Side-chain edits in a minibinder against a transposase

The target is a transposase from Enterobacteriaceae.

Target sequence: MSQPGSLCVGIDVSKAILDIAASSAIEQFSVGNDSDGFEAIIAELRMYAIALVLMKATGGLETAIVCALQAEGFELAVVTPRQARDFARTMGYLAKTDSIDARVLYQMAEVLNRHPERERFIRALPDTECQVLTAMVVRRRQLITMLVAERNRLHPAHP

Starting binder sequence: GESEQEIIIKKIIQMMIDEARKVFKIIKKNIFGDDYDDEDEDEAFFKALEKGDKKKVEKFLKKFKKKAGNKKDYFFAQFKRYIKDILKYQ

A model of the two together, with the target as the first chain:
């Protein structure tokens, strides 16, 4: 079942830059392919209900952002360059600027998200390193939630 | 004396420190492989963390970052955030 307001995202990965395209609700933007850039993407996407994030495999340059997004609970599809090219050719999309690759990936995400078997395209569980990062992020949230609850009992707002 | 809530808070903080020990071993292996062997310095770090010694903890993290360079930068940034939360709530 589709959810109202669910958005798809395409991310074009290069060595230095990540380009992000989505529906008209999110204006296209770029960040560095580094920790600050990952946090900027996560902060932006957290403002929306995200259905699917799609990237193409880029010689391992995508591994870090894939891991960061999976740790935050986003569902990802990572396609081969050949799959992305074949999709663009089939749909008649024309390359015009550097931002077209992120927009093509966004369009592909929309198609895959509506596919009856979309789950077949979702990236499997991350490798050992990504599993550790994901577990740490989740565990941190759990423990902070417990800690804040106990501090609130220590300093109640209403006696 | 300590309230029941203060005891529970200390226990939760110790659980966070115990998890940080496990995660740190994995971070070191992922950054340095099997070449890292500095158990005495690691133990001093976690003792400082248990005591809430912010200066010693931050000095260790800065030294570790210099050794790691940009390797696994996002992973280390998330670990640092975890450590800072432990210090914040002590």
């Amino acid at each position: 079942m589709s959810q109202p307001g669910s958005l798809c995202v395409g991310i074009d990965v290069s060595k230095a830059i990540l380009d992000i395209a989505a529906s008209s609700a999110i204006e296209q933007f770029s960040v560095g392919n580094d920790s600050d850039g990952f946090e900027a993407i996560i902060a932006e996407l957290r403002m929306y209900a995200i259905a699917l994030v799609l990237m193409k495999a880029t010689g391992g340059l995508e591994t870090a952002i894939v891991c960061a997004l999976q740790a935050e609970g986003f569902e990802l599809a990572v396609v081969t360059p050949r799959q992305a090219r074949d999709f663009a050719r089939t749909m008649g999309y024309l390359a015009k600027t550097d931002s077209i690759d992120a927009r093509v990936l966004y369009q592909m995400a929309e198609v895959l998200n509506r596919h009856p078997e979309r789950e077949r395209f979702i990236r499997a569980l991350p490798d050992t390193e990504c599993q550790v990062l994901t577990a740490m992020v989740v565990r941190r949230r759990q423990l902070i939630t417990m800690l804040v609850a106990e501090r609130n009992r220590l300093h109640p707002a209403h006696p | 004396g300590e309230s029941e809530q203060e005891i529970i808070i200390k226990k939760i903080i110790q659980m966070m420190i115990d998890e940080a020990r496990k995660v740190f071993k994995i971070i070191k292996k992922n950054i340095f492989g099997d070449d890292y062997d500095d158990e005495d310095e690691d133990e001093a770090f976690f003792k400082a963390l248990e005591k809430g010694d912010k200066k010693k903890v931050e000095k260790f993290l800065k030294k570790f970052k210099k050794k790691a360079g940009n390797k696994k930068d996002y992973f280390f940034a998330q670990f640092k955030r975890y450590i800072k939360d432990i210090l914040k709530y002590q």

All structures and outcomes here are computed rather than measured, so read every effect on binding as a prediction.

1. Problem: Compare the variant carrying V23N and Y82M with the baseline, the best design so far, which here is the starting binder. Which is predicted to bind more tightly?

Solution: The variant is, and it becomes the baseline. In binder helix 1, N23 rests against target M136 as valine does. In helix 4, M82 keeps the tyrosine's contact with target R140 but gives up M136. Binder M15 and I27 now reach target L143 and M136, respectively, and binder E19 forms a salt bridge with target R139. Meanwhile, binder I12 leaves target L143, binder F79 leaves target M136, and binder Y74 loses a backbone hydrogen bond to target S35. Removing the bulky ring may let helix 1 settle differently, but neither edit can be credited alone.

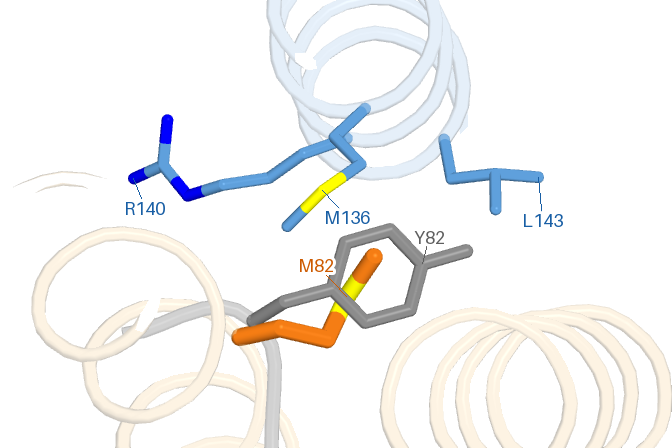
Y82M beside target M136, R140 and L143, with the old side chain in gray, the new one in orange and target residues in blue. These views use one predicted model apiece and draw its polar contacts as dashes; the description keeps to bonds found in a majority of the models.

2. Problem: Predict the consequence of F76V for target engagement.

Solution: Probably no change, so the baseline keeps F76. This position is in binder helix 4, but neither the aromatic ring nor the smaller valine makes lasting contact with the target, which may explain why the lost bulk matters little.

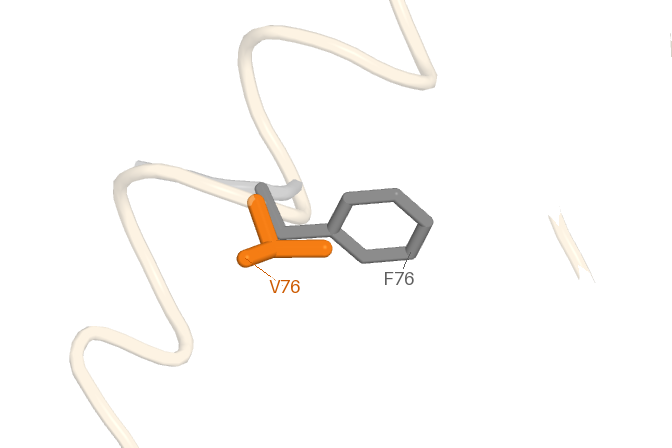
F76V, with no target residue near enough to be drawn.

3. Problem: Is the N23D version expected to be a better binder than the baseline?

Solution: No, they are on par, and N23 stays. Aspartate has much the same shape as asparagine and lies against target M136 too. The contact appears to tolerate a negative charge without profiting from it.

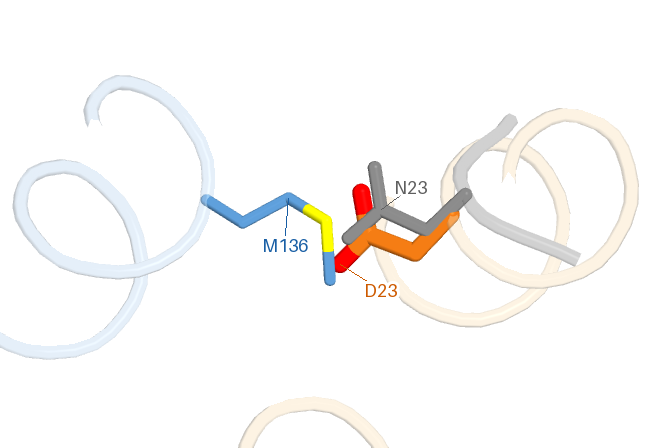
N23D next to target M136.

4. Problem: Between the D73S variant and the baseline, which is predicted to hold the target more tightly?

Solution: Neither; they look equivalent, and the edit is not kept. At the start of binder helix 4, D73 hydrogen-bonds to target S35, whereas the shorter serine only grazes it. Neighboring binder Y74 gains contact with target I42. Either the hydrogen bond contributes little or the new contact offsets its loss.

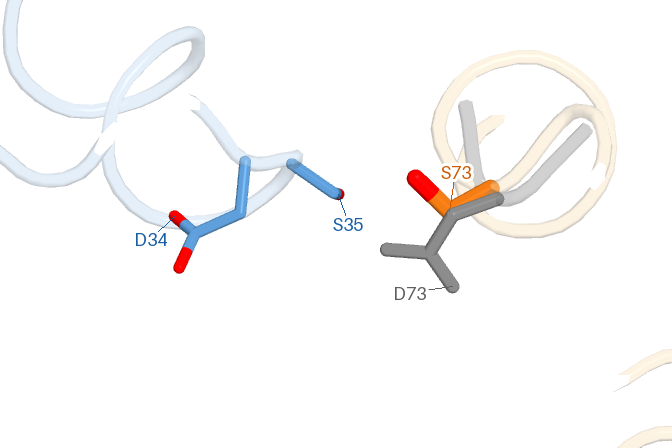
D73S with target D34 and S35.

5. Problem: What is N30H likely to do to target engagement?

Solution: Engagement is predicted to stay about the same, so N30 remains. In binder helix 1, asparagine hardly reaches target E129, while the larger histidine ring lies against it. Fuller contact with this charged side chain seems to add little.

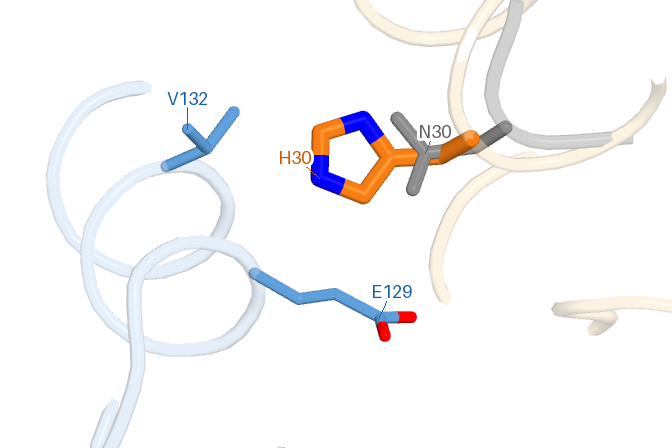
N30H near target E129 and V132.

6. Problem: Does F75L make a better binder than the baseline?

Solution: No, their predicted binding is similar, and F75 stays. From binder helix 4, the phenylalanine touches target E129, V132, L133 and M136. Leucine retains only L133, and binder Q5 also loses contact with target R153. Although leucine preserves the hydrophobic character, the contacts do not explain why these losses cost so little.

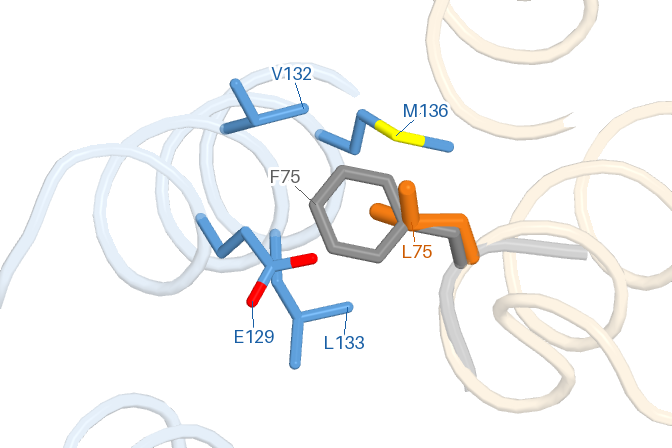
F75L among target E129, V132, L133 and M136.

7. Problem: Set the E50K variant beside the baseline: which binds more tightly?

Solution: Neither has a predicted advantage, and the baseline stands. The edit reverses a charge in binder helix 2, where neither side chain holds a contact with the target. Elsewhere, the hydrogen bond from binder D73 to target S35 disappears without evident cost.

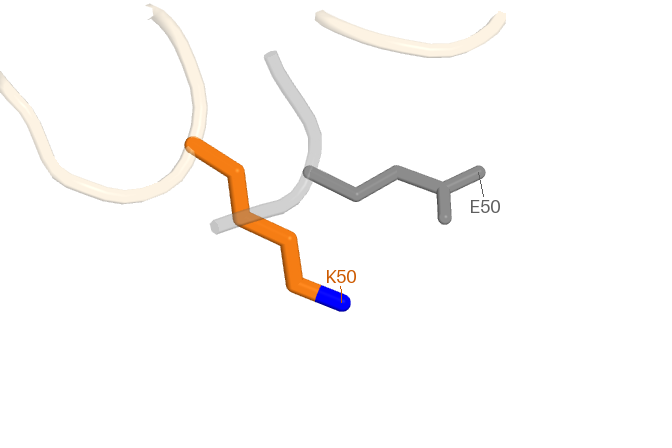
E50K, with no target residue within drawing distance.

8. Problem: Predict how M82D affects target engagement.

Solution: Probably very little, so M82 is retained. Methionine lies against target R140, and aspartate turns that contact into a salt bridge. Binder I26 and Y74 pick up target M136 and C67, respectively, and binder Q78 hydrogen-bonds to target E72. However, binder D73, F75 and Q78 lose their respective interactions with target S35, V132 and V137. The charge pair may merely repay the lost interactions and the cost of stripping water from aspartate.

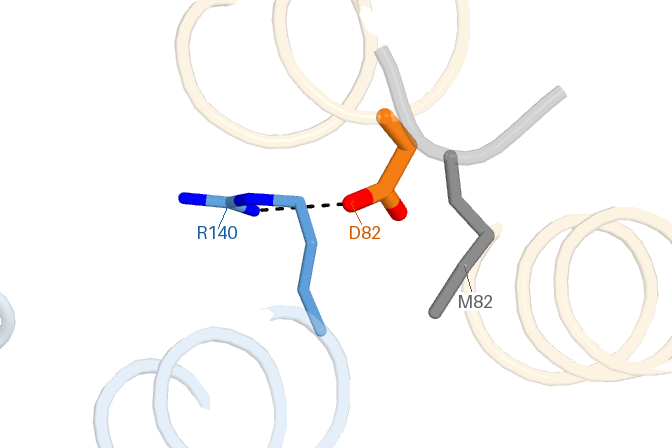
M82D beside target R140.

9. Problem: Would the Y89F version be a better binder than the baseline?

Solution: No, they are predicted to be level, and Y89 stays. At the end of binder helix 4, either ring sits against target I144, L147 and R151, suggesting that the tyrosine hydroxyl is dispensable. Contacts from binder Q5 to target R153 and from binder I27 to target M136 drop away.

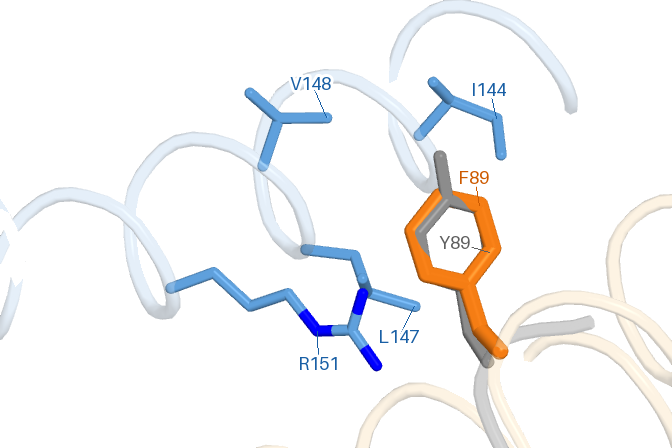
Y89F with target I144, L147, V148 and R151.

10. Problem: Compare the F24L variant with the baseline: which has the tighter predicted binding?

Solution: Neither, so F24 is kept. Both side chains are hydrophobic, and neither consistently touches the target from this position in binder helix 1. The interface appears indifferent to the exchange.

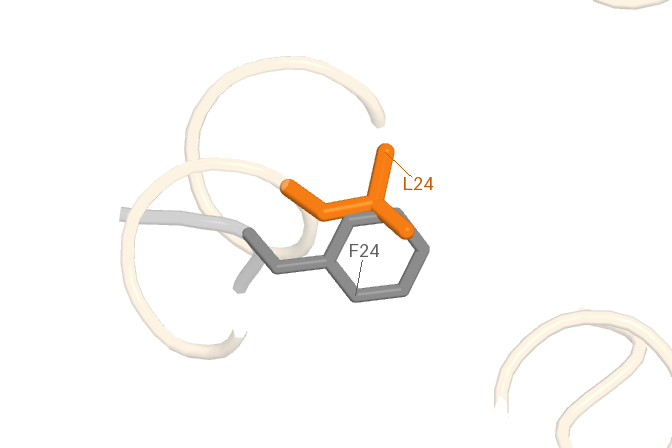
F24L, with no target residue close enough to show.

11. Problem: What consequence should M82Q have for target engagement?

Solution: No real change is predicted, and the baseline keeps methionine. Glutamine is similar in length but polar, and only brushes target R140, against which methionine rests. Binder I9, I26 and Y74 gain contacts with target L147, M136 and C67, respectively. In exchange, binder E19 loses its salt bridge to target R139, binder D73 its hydrogen bond to target S35, and binder Y74 its contact with target F38. These shifts may roughly cancel.

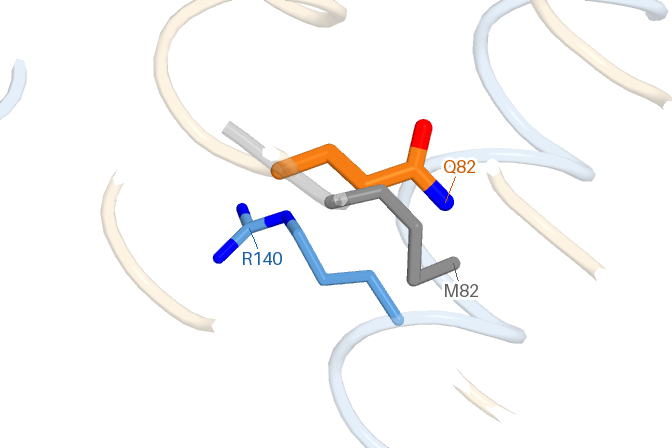
M82Q next to target R140.

12. Problem: Is the I8R version a better binder than the baseline?

Solution: No, predicted binding is comparable, and I8 remains. Early in binder helix 1, isoleucine leans on target E150. Arginine preserves that contact and adds a salt bridge to it, but also brings a positive charge close to target R153. Repulsion plausibly offsets the attraction.

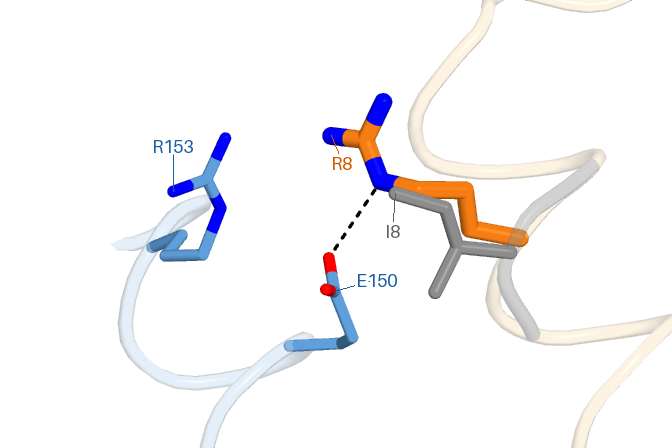
I8R with target E150 and R153.

13. Problem: Which is expected to bind more tightly, the I26V variant or the baseline?

Solution: They look alike, so I26 stays. Valine is one carbon smaller but still reaches target V132 from binder helix 1, which may be sufficient here. Binder Q5 parts from target R153, and binder D73 loses its hydrogen bond to target S35.

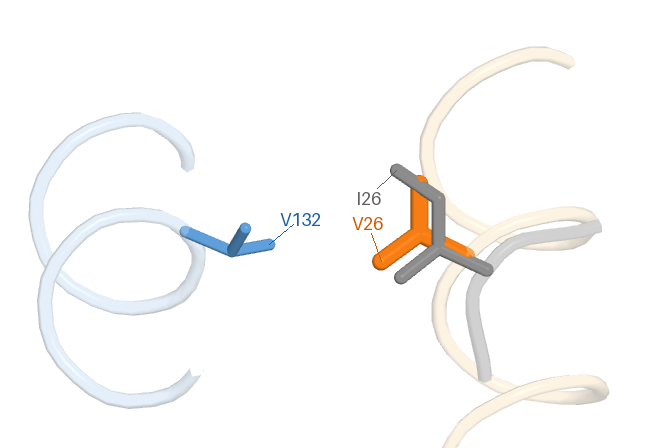
I26V beside target V132.

14. Problem: Predict the effect of I27L on target engagement.

Solution: Probably none, and the edit is set aside. Isoleucine in binder helix 1 touches target M136, while the differently branched leucine has no stable target partner. The salt bridge from binder E19 to target R139 also goes, as does the contact from binder F75 to target E129. The contacts leave the even outcome unexplained.

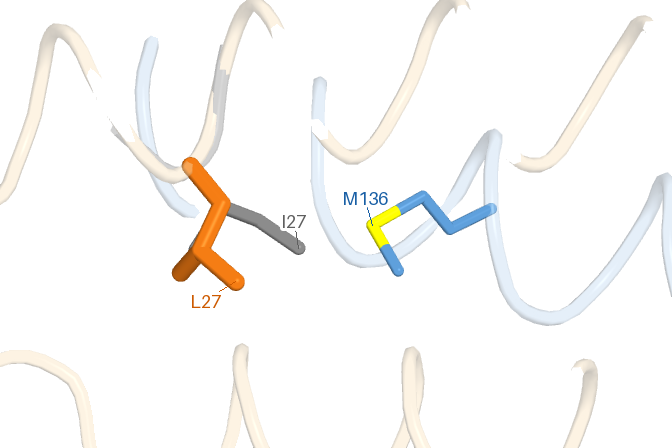
I27L near target M136.

15. Problem: Should the K88A version bind better than the baseline?

Solution: No, the two are predicted to be on par, and K88 remains. Neither lysine nor alanine steadily engages the target from this spot late in binder helix 4. Binder Y74 gains contact with target C67 and binder K80 forms a salt bridge with target D36, while binder D73 loses its hydrogen bond to target S35, with no apparent net benefit.

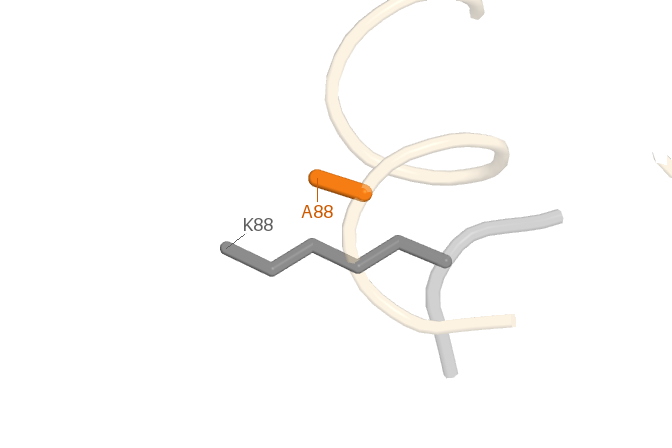
K88A, with no target residue near enough to appear.

16. Problem: Compare the D73P variant with the baseline: which binds the target more tightly?

Solution: The D73P variant is predicted to, and it becomes the baseline. Aspartate offers a hydrogen bond to target S35, whereas the proline ring nestles against target D34, S35, F38 and A64. Binder I9 and I26 gain contacts with target L147 and M136, respectively, and binder K65 forms a salt bridge with target D36, although binder Q5 leaves target R153. Proline's nonpolar ring probably suits target F38 and A64, and its rigidity may steady the start of helix 4. Since serine brings no gain here, removing the charge seems insufficient by itself.

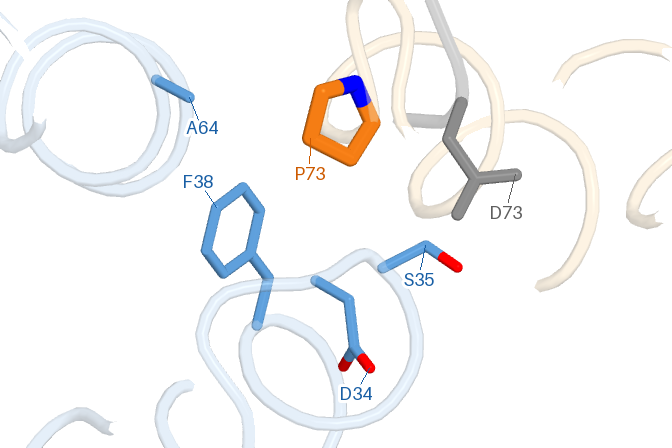
D73P with target D34, S35, F38 and A64.

17. Problem: Predict the consequence of Y74E for target engagement.

Solution: Much stronger engagement is predicted, and the edit joins the baseline. Next to P73 in binder helix 4, tyrosine contacts target F38, A64, C67, A68, L133 and E129, with a hydrogen bond to E129. Glutamate keeps the other contacts but trades the E129 interactions for a close approach of like charges. Binder Q78 gains contact with target M136, and binder K80 hydrogen-bonds to target S35. Binder E6, I9 and I12 lose their respective contacts with target L154, L147 and E150. The contacts do not readily explain so large a gain from placing a charge on a mostly nonpolar patch. One possibility is that the slimmer side chain lets helix 4 seat better.

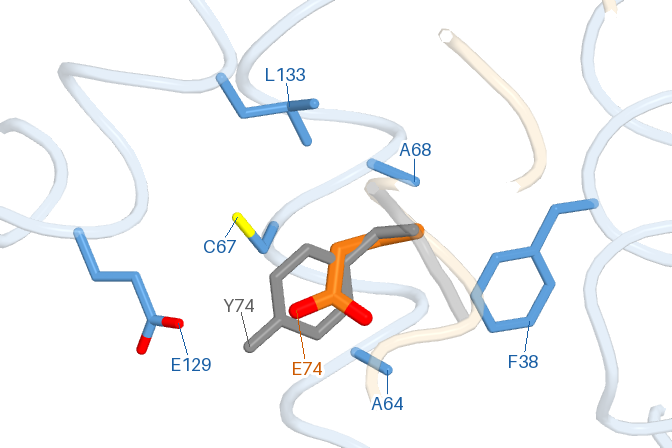
Y74E among target F38, A64, C67, A68, E129 and L133.

The best design overall carries V23N, D73P, Y74E and Y82M. It is predicted to bind far better than the starting binder, and its interface is modelled with confidence.

Final binder sequence: GESEQEIIIKKIIQMMIDEARKNFKIIKKNIFGDDYDDEDEDEAFFKALEKGDKKKVEKFLKKFKKKAGNKKPEFFAQFKRMIKDILKYQ

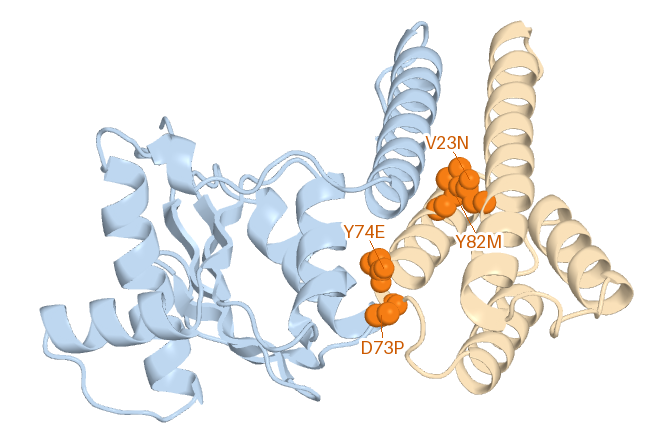
The whole final complex, with the target in pale blue, the binder in pale orange and side chains that differ from the start as orange spheres.

What does this target want from a binder? The predictions favor an interface carried mainly by binder helices 1 and 4, with the clearest preferences at the start of helix 4. There, facing target F38 and A64, they favor proline at binder position 73 over aspartate or serine. With that proline present, they strongly favor glutamate over tyrosine at position 74.

Further along, the favored design covers the target's hydrophobic residues with nonpolar side chains: binder F75 on target L133 and M136, binder I12, I13, M15 and M16 across target L143, I144, M146 and L147, and a ring at binder position 89, where tyrosine and phenylalanine both serve. Complementary charges accompany this packing. Binder E19 and D85 pair with target R139 and R140, binder K72 with target E129, and binder K65, K80 and K84 with the acidic patch of target D36 and E39. Most of these positions are not edited here, so their individual importance is inferred.

Asparagine at binder position 23 and methionine at 82 are favored jointly over valine and tyrosine, though aspartate at either position, or glutamine at 82, does about as well. The predictions argue against keeping the bulky tyrosine at 74, and offer no reward for the edits at positions that lack target contact. They also caution against counting on an added salt bridge when it brings a like charge nearby or comes at the expense of packing.